# Mutating a nanobody against a Lar family restriction alleviation protein

A methionine projects from a helix at the heart of the site on this target, a Lar family restriction alleviation protein from Caldilineaceae. In the starting nanobody (VHH), all three CDRs meet it, and CDR2 also reaches the neighbouring target loops.

Target sequence: MTEQLVFGSPEANRIAAEIKFMERVDRCPNCGQFAEIDKFVGCPPFTDYNGIPLPGGVYYRLGCRECRLWGDWAEDRSDAALVWSMTVETWWELNGERLNLEPPEEENGL

Starting binder: QVQLQESGGGLVQPGGSLRLSCAASGTTSGRYGMGWYRQAPGKERELVASIIGFYLKFYAESVEGRFTISRDNVKNTLYLQMNSLKPEDTAMYYCRDVFTRSWGQGTQVTVSS

The predicted pose of the binder on its target:
Amino acid sequence: MTEQLVFGSPEANRIAAEIKFMERVDRCPNCGQFAEIDKFVGCPPFTDYNGIPLPGGVYYRLGCRECRLWGDWAEDRSDAALVWSMTVETWWELNGERLNLEPPEEENGL
Amino acid sequence: QVQLQESGGGLVQPGGSLRLSCAASGTTSGRYGMGWYRQAPGKERELVASIIGFYLKFYAESVEGRFTISRDNVKNTLYLQMNSLKPEDTAMYYCRDVFTRSWGQGTQVTVSS
């Protein structure tokens, strides 16, 4: 990647917005790295809790590829972040005492 | 506000099975998170199992392979199928809506010979 972005261009603005979004989501609770966002297009290979196939479409999830810890798929990025946040909280509830750590504060701004 | 009502607890012998239910009503539903917690006398409340999102289920190590969490989105009801029960599973069991952080009143499970 050798091209320099033009300040204020649509491409530069999209990249800056993506960085800000990813900085505000929870980090991986296991390794501390920034979360990654995955995109899936198609028919998911699973059902809802009533056994009804999920519709084909565009889905997002957040997680940590290194630790293989992922939030569930969601229909937009905001819901994916919310699901990831609850996944991180659950991870701390299951693992925090074992590691003698305290979870991050969760009511701030998200 | 969400309201949660647990049922299905009782007295059972070791190796037995129980199925807990949690009926949810109020403003929350859908794919957010719900879970089962338990509290034994003199101990802190601990997470047993949770569902977060469409599909993801989480279990405490002490119950993995024996307990199964499930949810019926039409009835807005969370379930916990408890198999191969041990005396260590004796506790008051609580349903929780993870998003609203609401708790139910609890249902007692006692495993004794």

Structures and binding effects alike come from computational prediction, not from measurement. Numbering is sequential along each chain and follows no antibody scheme. Each step mutates the parent, meaning the best design so far, and only improvements are carried forward.

## Step 1: Y32→N

Binder Y32, in CDR1, rests against target L82 and that central methionine, M86. If we introduce Y32→N, the prediction is looser binding. The variant has no reliable placement on the target. A short, polar amide probably covers this hydrophobic patch less well than a ring.

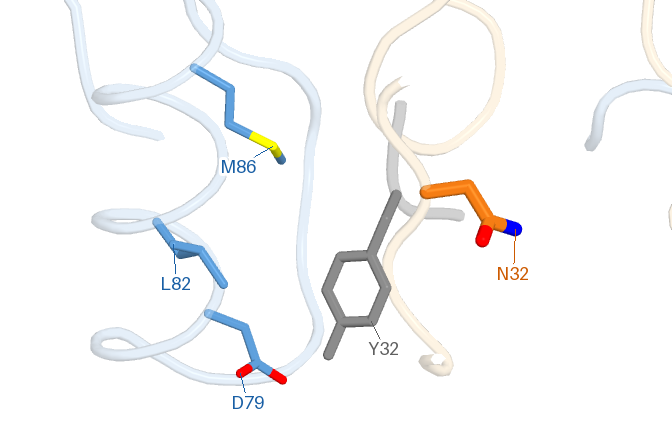
Y32→N beside target D79, L82 and M86, with the old side chain gray, the new one orange and target residues blue. Only one of the repeated predictions is pictured each time, with dashes for its possible hydrogen bonds; a bond that most other predictions lack is treated as absent in the text.

## Step 2: F58→G and Y59→H

In the binder's CDR2, F58 lies across target T87, T90 and L94, while Y59 grazes L94. In the double variant, the binder's predicted hold is far weaker. No trustworthy pose emerges. Removing the phenyl ring from the helix is a plausible cause, though neither mutation is tested alone.

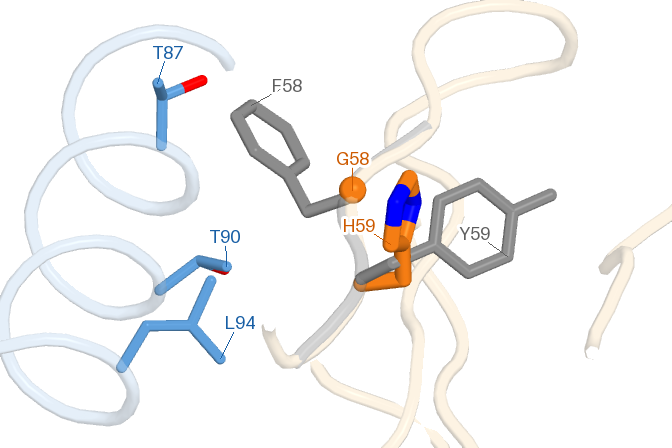
F58→G and Y59→H, overlaid on the parent's pose, with target T87, T90 and L94.

## Step 3: G33→M

Binder G33, in CDR1, only just reaches target M86. Compared with the parent, G33→M produces looser predicted binding. Its new contacts cannot be assigned with confidence, but there may be no room for a long side chain so near the helix.

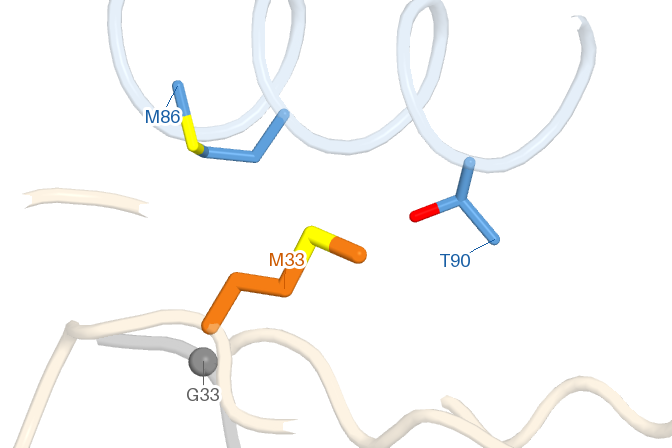
G33→M with target M86 and T90.

## Step 4: I52→W

Binder I52, in CDR2, sits against target M86 and T90. The computed consequence of I52→W for complex formation is a loss. The arrangement of the complex becomes uncertain, perhaps because the indole is too bulky for the space isoleucine fills.

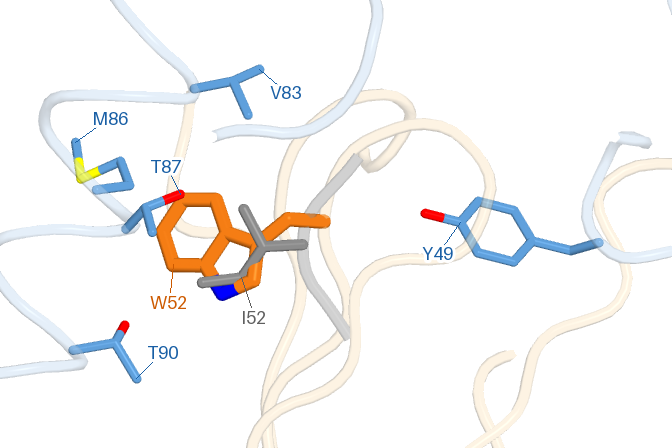
I52→W with target Y49, V83, M86, T87 and T90.

## Step 5: S50→T and I52→L

Binder S50 brushes target T90, and nearby I52 contacts target M86 and T90. If we introduce S50→T and I52→L, we see tighter predicted binding, and this variant becomes the parent.

T50 still only brushes T90, while L52 meets M86 and T87. Binder Y32, F54 and Y55 gain packing against target D79, Y59 and W73, respectively. Binder L47 loses target E93, and binder N73 loses target Y49 and N50. Leucine's different branching may seat CDR2 better without adding bulk, but the gain belongs to the pair.

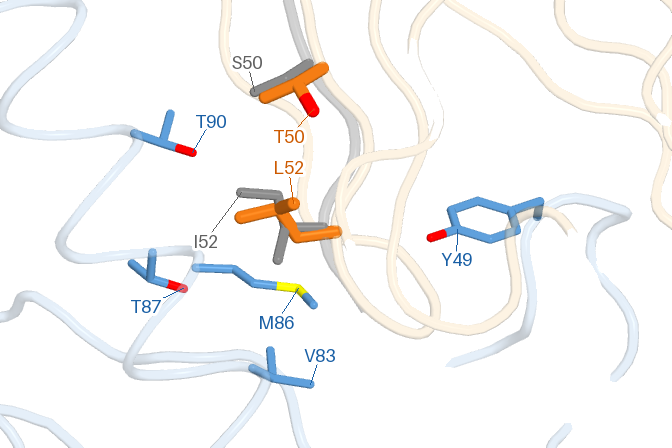
S50→T and I52→L with target M86, T87 and T90.

## Step 6: L56→F and F99→Y

Binder L56 lies on target G71 and D72, with a backbone hydrogen bond to the latter. F99, in CDR3, covers target L82 and M86. In the variant with L56→F and F99→Y, the modelled hold is weaker.

Both new residues keep those contacts. Binder L52 gains a backbone hydrogen bond to target Y49, but binder Y55 and F58 lose target W73 and L94, respectively. Extra bulk at 56 or a hydroxyl near the hydrophobic patch could be responsible, and the contacts do not settle which.

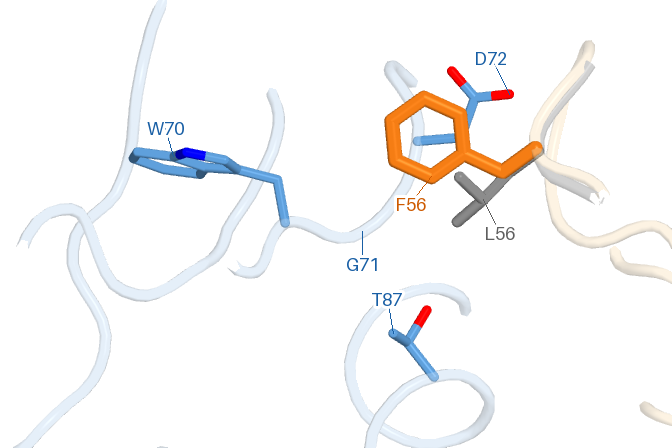
L56→F with target W70, G71, D72 and T87.

## Step 7: F54→Y and Y55→H

At the tip of CDR2, binder F54 touches target L54, Y59, D72 and W73, and binder Y55 touches target F46, D72 and W73. Both make backbone hydrogen bonds to target D72. Compared with the parent, F54→Y with Y55→H produces far tighter predicted binding, and both are carried forward.

The backbone bonds persist. Y54 now nestles against target F46, L54 and W73 and adds a backbone bond to Y49. H55 keeps target F46 and makes a further hydrogen bond to D72. Binder L47 regains target E93, while binder F58 loses L94. Pairing an imidazole with a carboxylate may explain the gain, although this step does not separate the mutations.

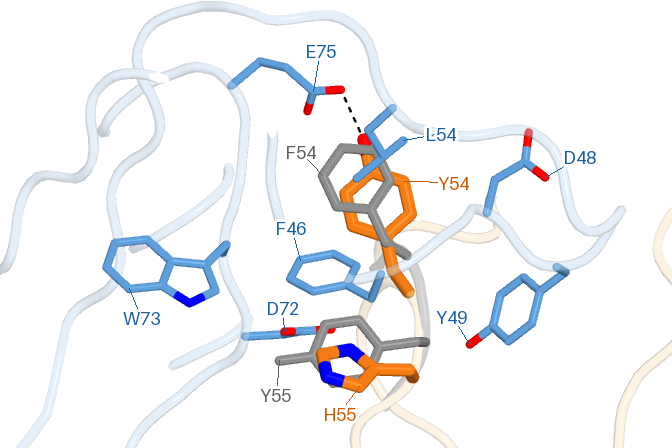
F54→Y and Y55→H with target F46, Y49, L54, D72 and W73.

## Step 8: I51→T and Y54→G

Binder I51 leans on target Y49, and binder Y54 sits among target F46, L54 and W73. For complex formation, I51→T with Y54→G means a large predicted loss. The binder cannot be placed reliably. Both mutations strip nonpolar surface from CDR2, which probably loosens its grip on the target loops.

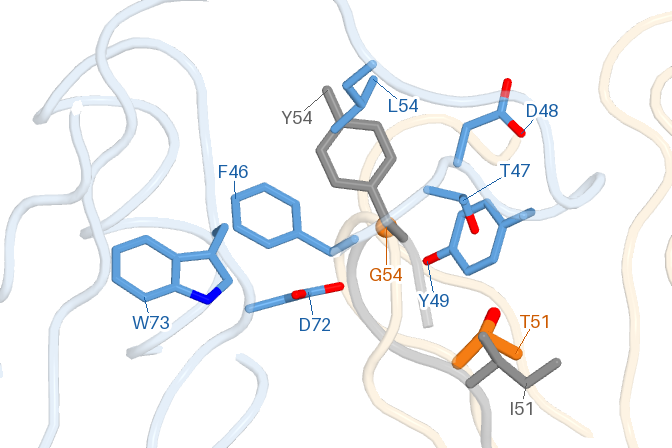
I51→T and Y54→G with target F46, Y49, L54, D72 and W73.

## Step 9: G53→K

Binder G53 makes a backbone hydrogen bond to target Y49. If we introduce G53→K, far looser binding is expected. There is no dependable pose to inspect. The CDR2 turn may need glycine's small size or its unusual backbone freedom.

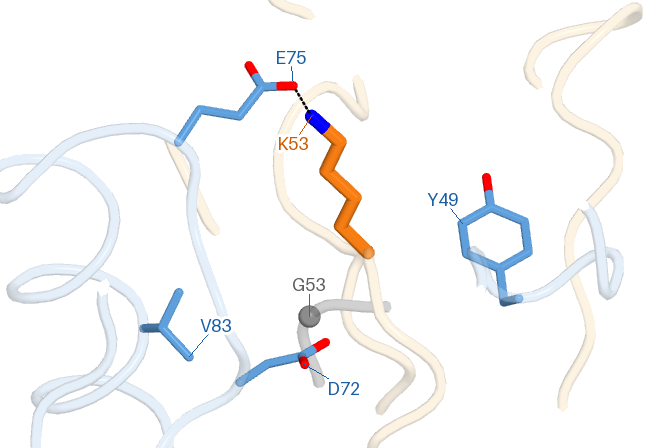
G53→K with target Y49, D72, E75 and V83.

## Step 10: G53→S

The same glycine, bonded to target Y49, now becomes serine. In the G53→S variant, the binder's predicted hold is much weaker. Serine contacts target D72 and V83 and hydrogen bonds to the backbone of W73, but the Y49 bond is gone. Even a small side chain appears to disturb the turn, and the added contacts do not compensate.

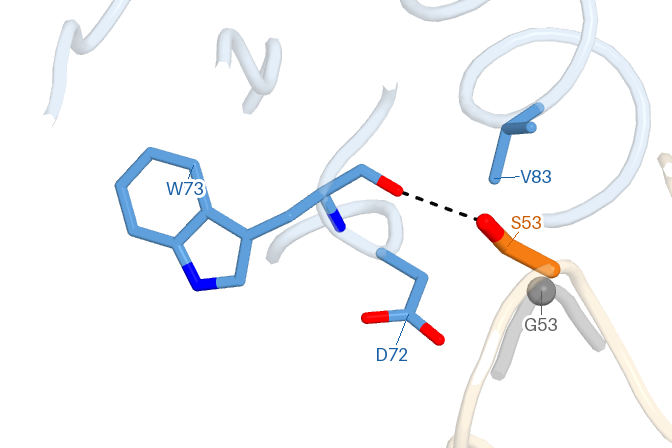
G53→S with target D72, W73 and V83.

## Step 11: R31→F and Y32→L

Binder R31 forms a salt bridge with target D79. Binder Y32 hydrogen bonds to D79 and lies against it, L82 and M86. Compared with the parent, R31→F with Y32→L produces roughly equivalent predicted binding, so the parent stays.

F31 meets target A74, D79 and V83, L32 keeps only L82, and binder Y54 loses its backbone bond to target Y49. New nonpolar packing may offset the lost polar bonds. Unlike asparagine in step 1, leucine keeps position 32 hydrophobic.

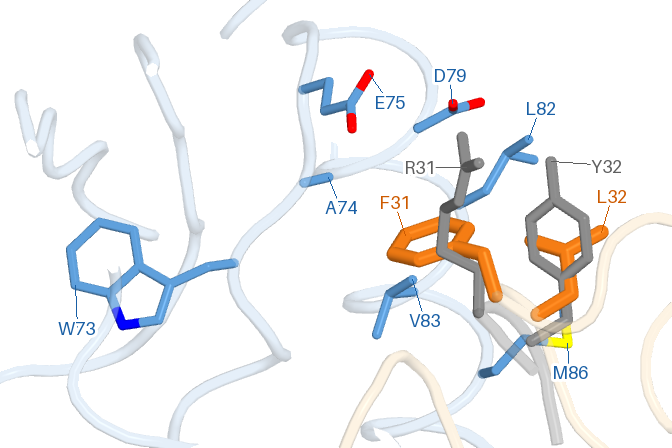
R31→F and Y32→L with target A74, D79, L82, V83 and M86.

## Step 12: H55→I

Binder H55 touches target F46 and bonds to target D72 through both backbone and side chain. The modelled effect of H55→I on complex formation is a loss. Isoleucine retains F46 and the backbone bond, and binder Y54 gains packing on target D72. The missing side-chain hydrogen bond is the likely cost.

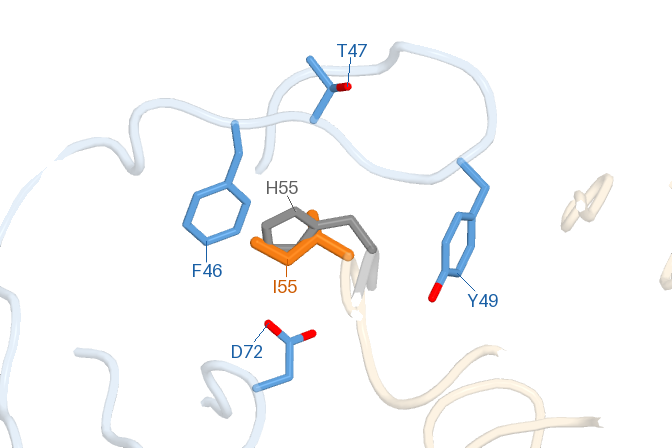
H55→I with target F46, T47, Y49 and D72.

## Step 13: R31→N and G53→H

Binder R31 pairs with target D79, and the backbone of G53 bonds to target Y49. If we introduce R31→N and G53→H, the computed result is looser binding.

N31 trades the salt bridge for contact with Y49. H53 lies against target D72, A74 and V83 and bonds to the W73 backbone. Among other shifts, binder I51 and Y54 lose their links to Y49. This again suggests a disturbed turn, though the contacts do not explain why the loss is smaller than with serine.

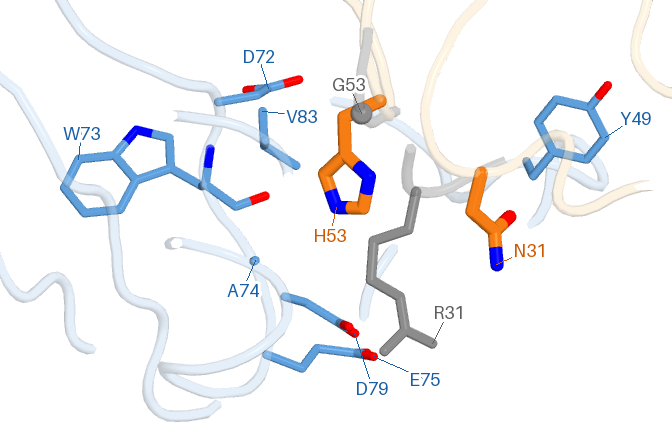
R31→N and G53→H with target Y49, D72, W73, A74, D79 and V83.

## Step 14: Y54→F and R101→K

Binder Y54 contacts target F46, L54 and W73, while R101, in CDR3, forms a salt bridge with target E89. In the variant with Y54→F and R101→K, the predicted hold is essentially unchanged, and neither is kept.

The ring contacts and salt bridge survive, although the backbone bond from position 54 to target Y49 does not. The tyrosine hydroxyl seems dispensable, which points indirectly to histidine as the larger contributor in step 7.

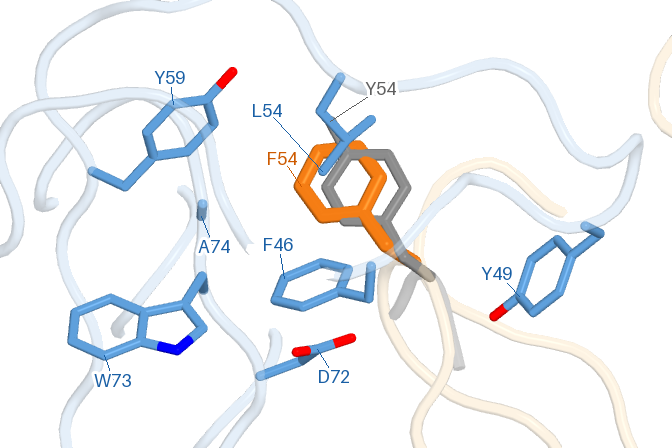
Y54→F with target F46, Y49, L54, D72 and W73.

## Step 15: Y54→L and H55→M

Binder Y54 and H55 both touch target F46. The tyrosine also meets target L54 and W73, and the histidine bonds to target D72. Relative to the parent, Y54→L with H55→M produces far looser predicted binding.

The leucine shifts to target T47, D48 and D72, and the methionine scarcely reaches D72. Aliphatic side chains apparently cannot replace the rings' aromatic packing and hydrogen bonding.

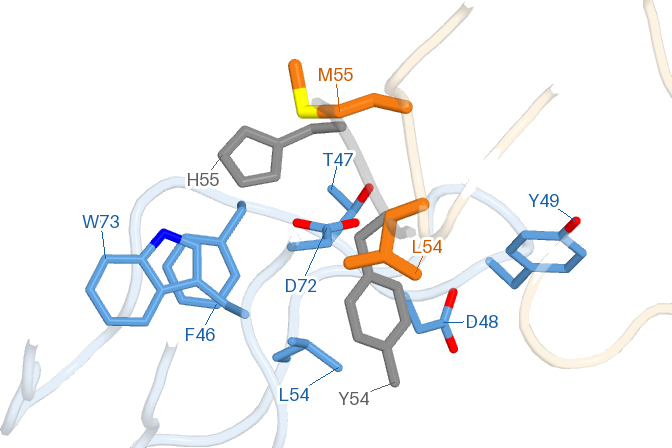
Y54→L and H55→M with target F46, T47, D48, L54, D72 and W73.

## Step 16: V98→M

Binder V98, in CDR3, touches target M86. The predicted consequence of V98→M for complex formation is a gain, making this the new parent.

M98 still contacts M86. Binder L47 now reaches target T90 and binder T50 hydrogen bonds to it, while Y54 loses its backbone bond to target Y49. The longer, flexible side chain may fit around M86 more closely and help the binder settle along the helix.

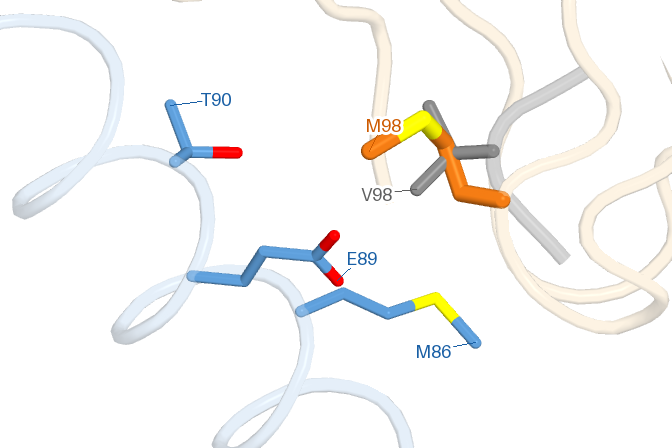
V98→M with target M86, E89 and T90.

## Step 17: R31→K

Binder R31 holds its salt bridge to target D79. If we introduce R31→K, predicted binding stays about steady, and the parent is retained. Lysine makes only glancing contact with D79, suggesting that this bridge contributes little.

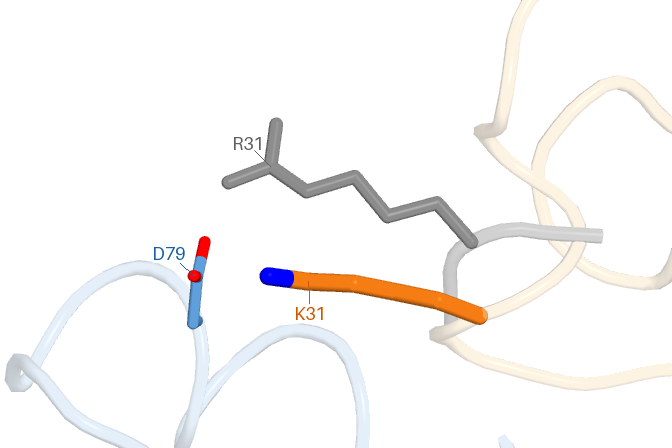
R31→K with target D79.

## Step 18: F99→L

Binder F99 covers target L82 and M86. In the F99→L variant, the modelled hold is about the same, so the mutation is not adopted. Leucine gives up L82 but keeps M86, which may be the contact that matters more here.

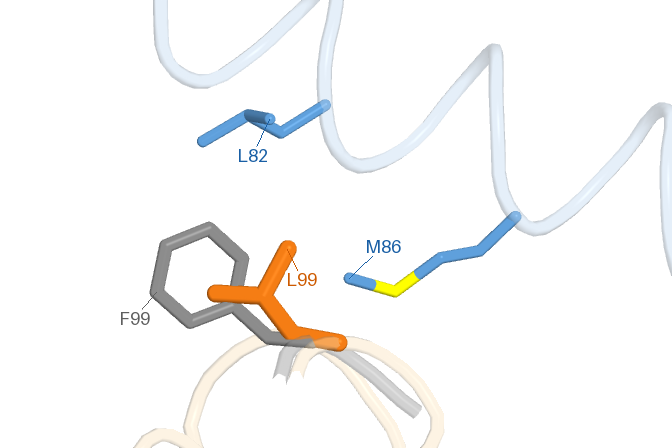
F99→L with target L82 and M86.

## The design with S50→T, I52→L, F54→Y, Y55→H and V98→M

The best design overall comes from step 16 and includes the mutations of steps 5 and 7. Its interface is modelled with confidence, and it is predicted to bind far better than the starting nanobody.

Final binder: QVQLQESGGGLVQPGGSLRLSCAASGTTSGRYGMGWYRQAPGKERELVATILGYHLKFYAESVEGRFTISRDNVKNTLYLQMNSLKPEDTAMYYCRDMFTRSWGQGTQVTVSS

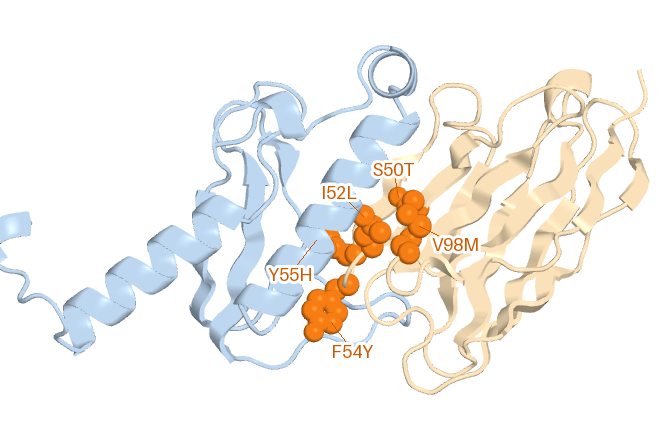
The whole final complex, with the target pale blue, the binder pale orange and side chains that differ from the start as orange spheres.

## What this target wants from a binder

Along the target helix around M86, the predictions favor hydrophobic side chains of fitting size. In the binder, that means leucine at 52 together with threonine at 50, methionine at 98, and a ring or leucine at 32 and 99. F58 appears worth keeping against target T87 and T90.

At the target loops, they favor glycine at binder position 53, an aromatic ring at 54 against target F46, L54 and W73, and histidine at 55 to hydrogen bond with target D72. The charged positions tested look more forgiving: 31 tolerates losing its salt bridge, and lysine at 101 still pairs with target E89.

The predictions argue against replacing binder G53, adding bulk at 33 or 52, putting a small polar residue at 32, combining L56→F with F99→Y, and stripping the rings from CDR2.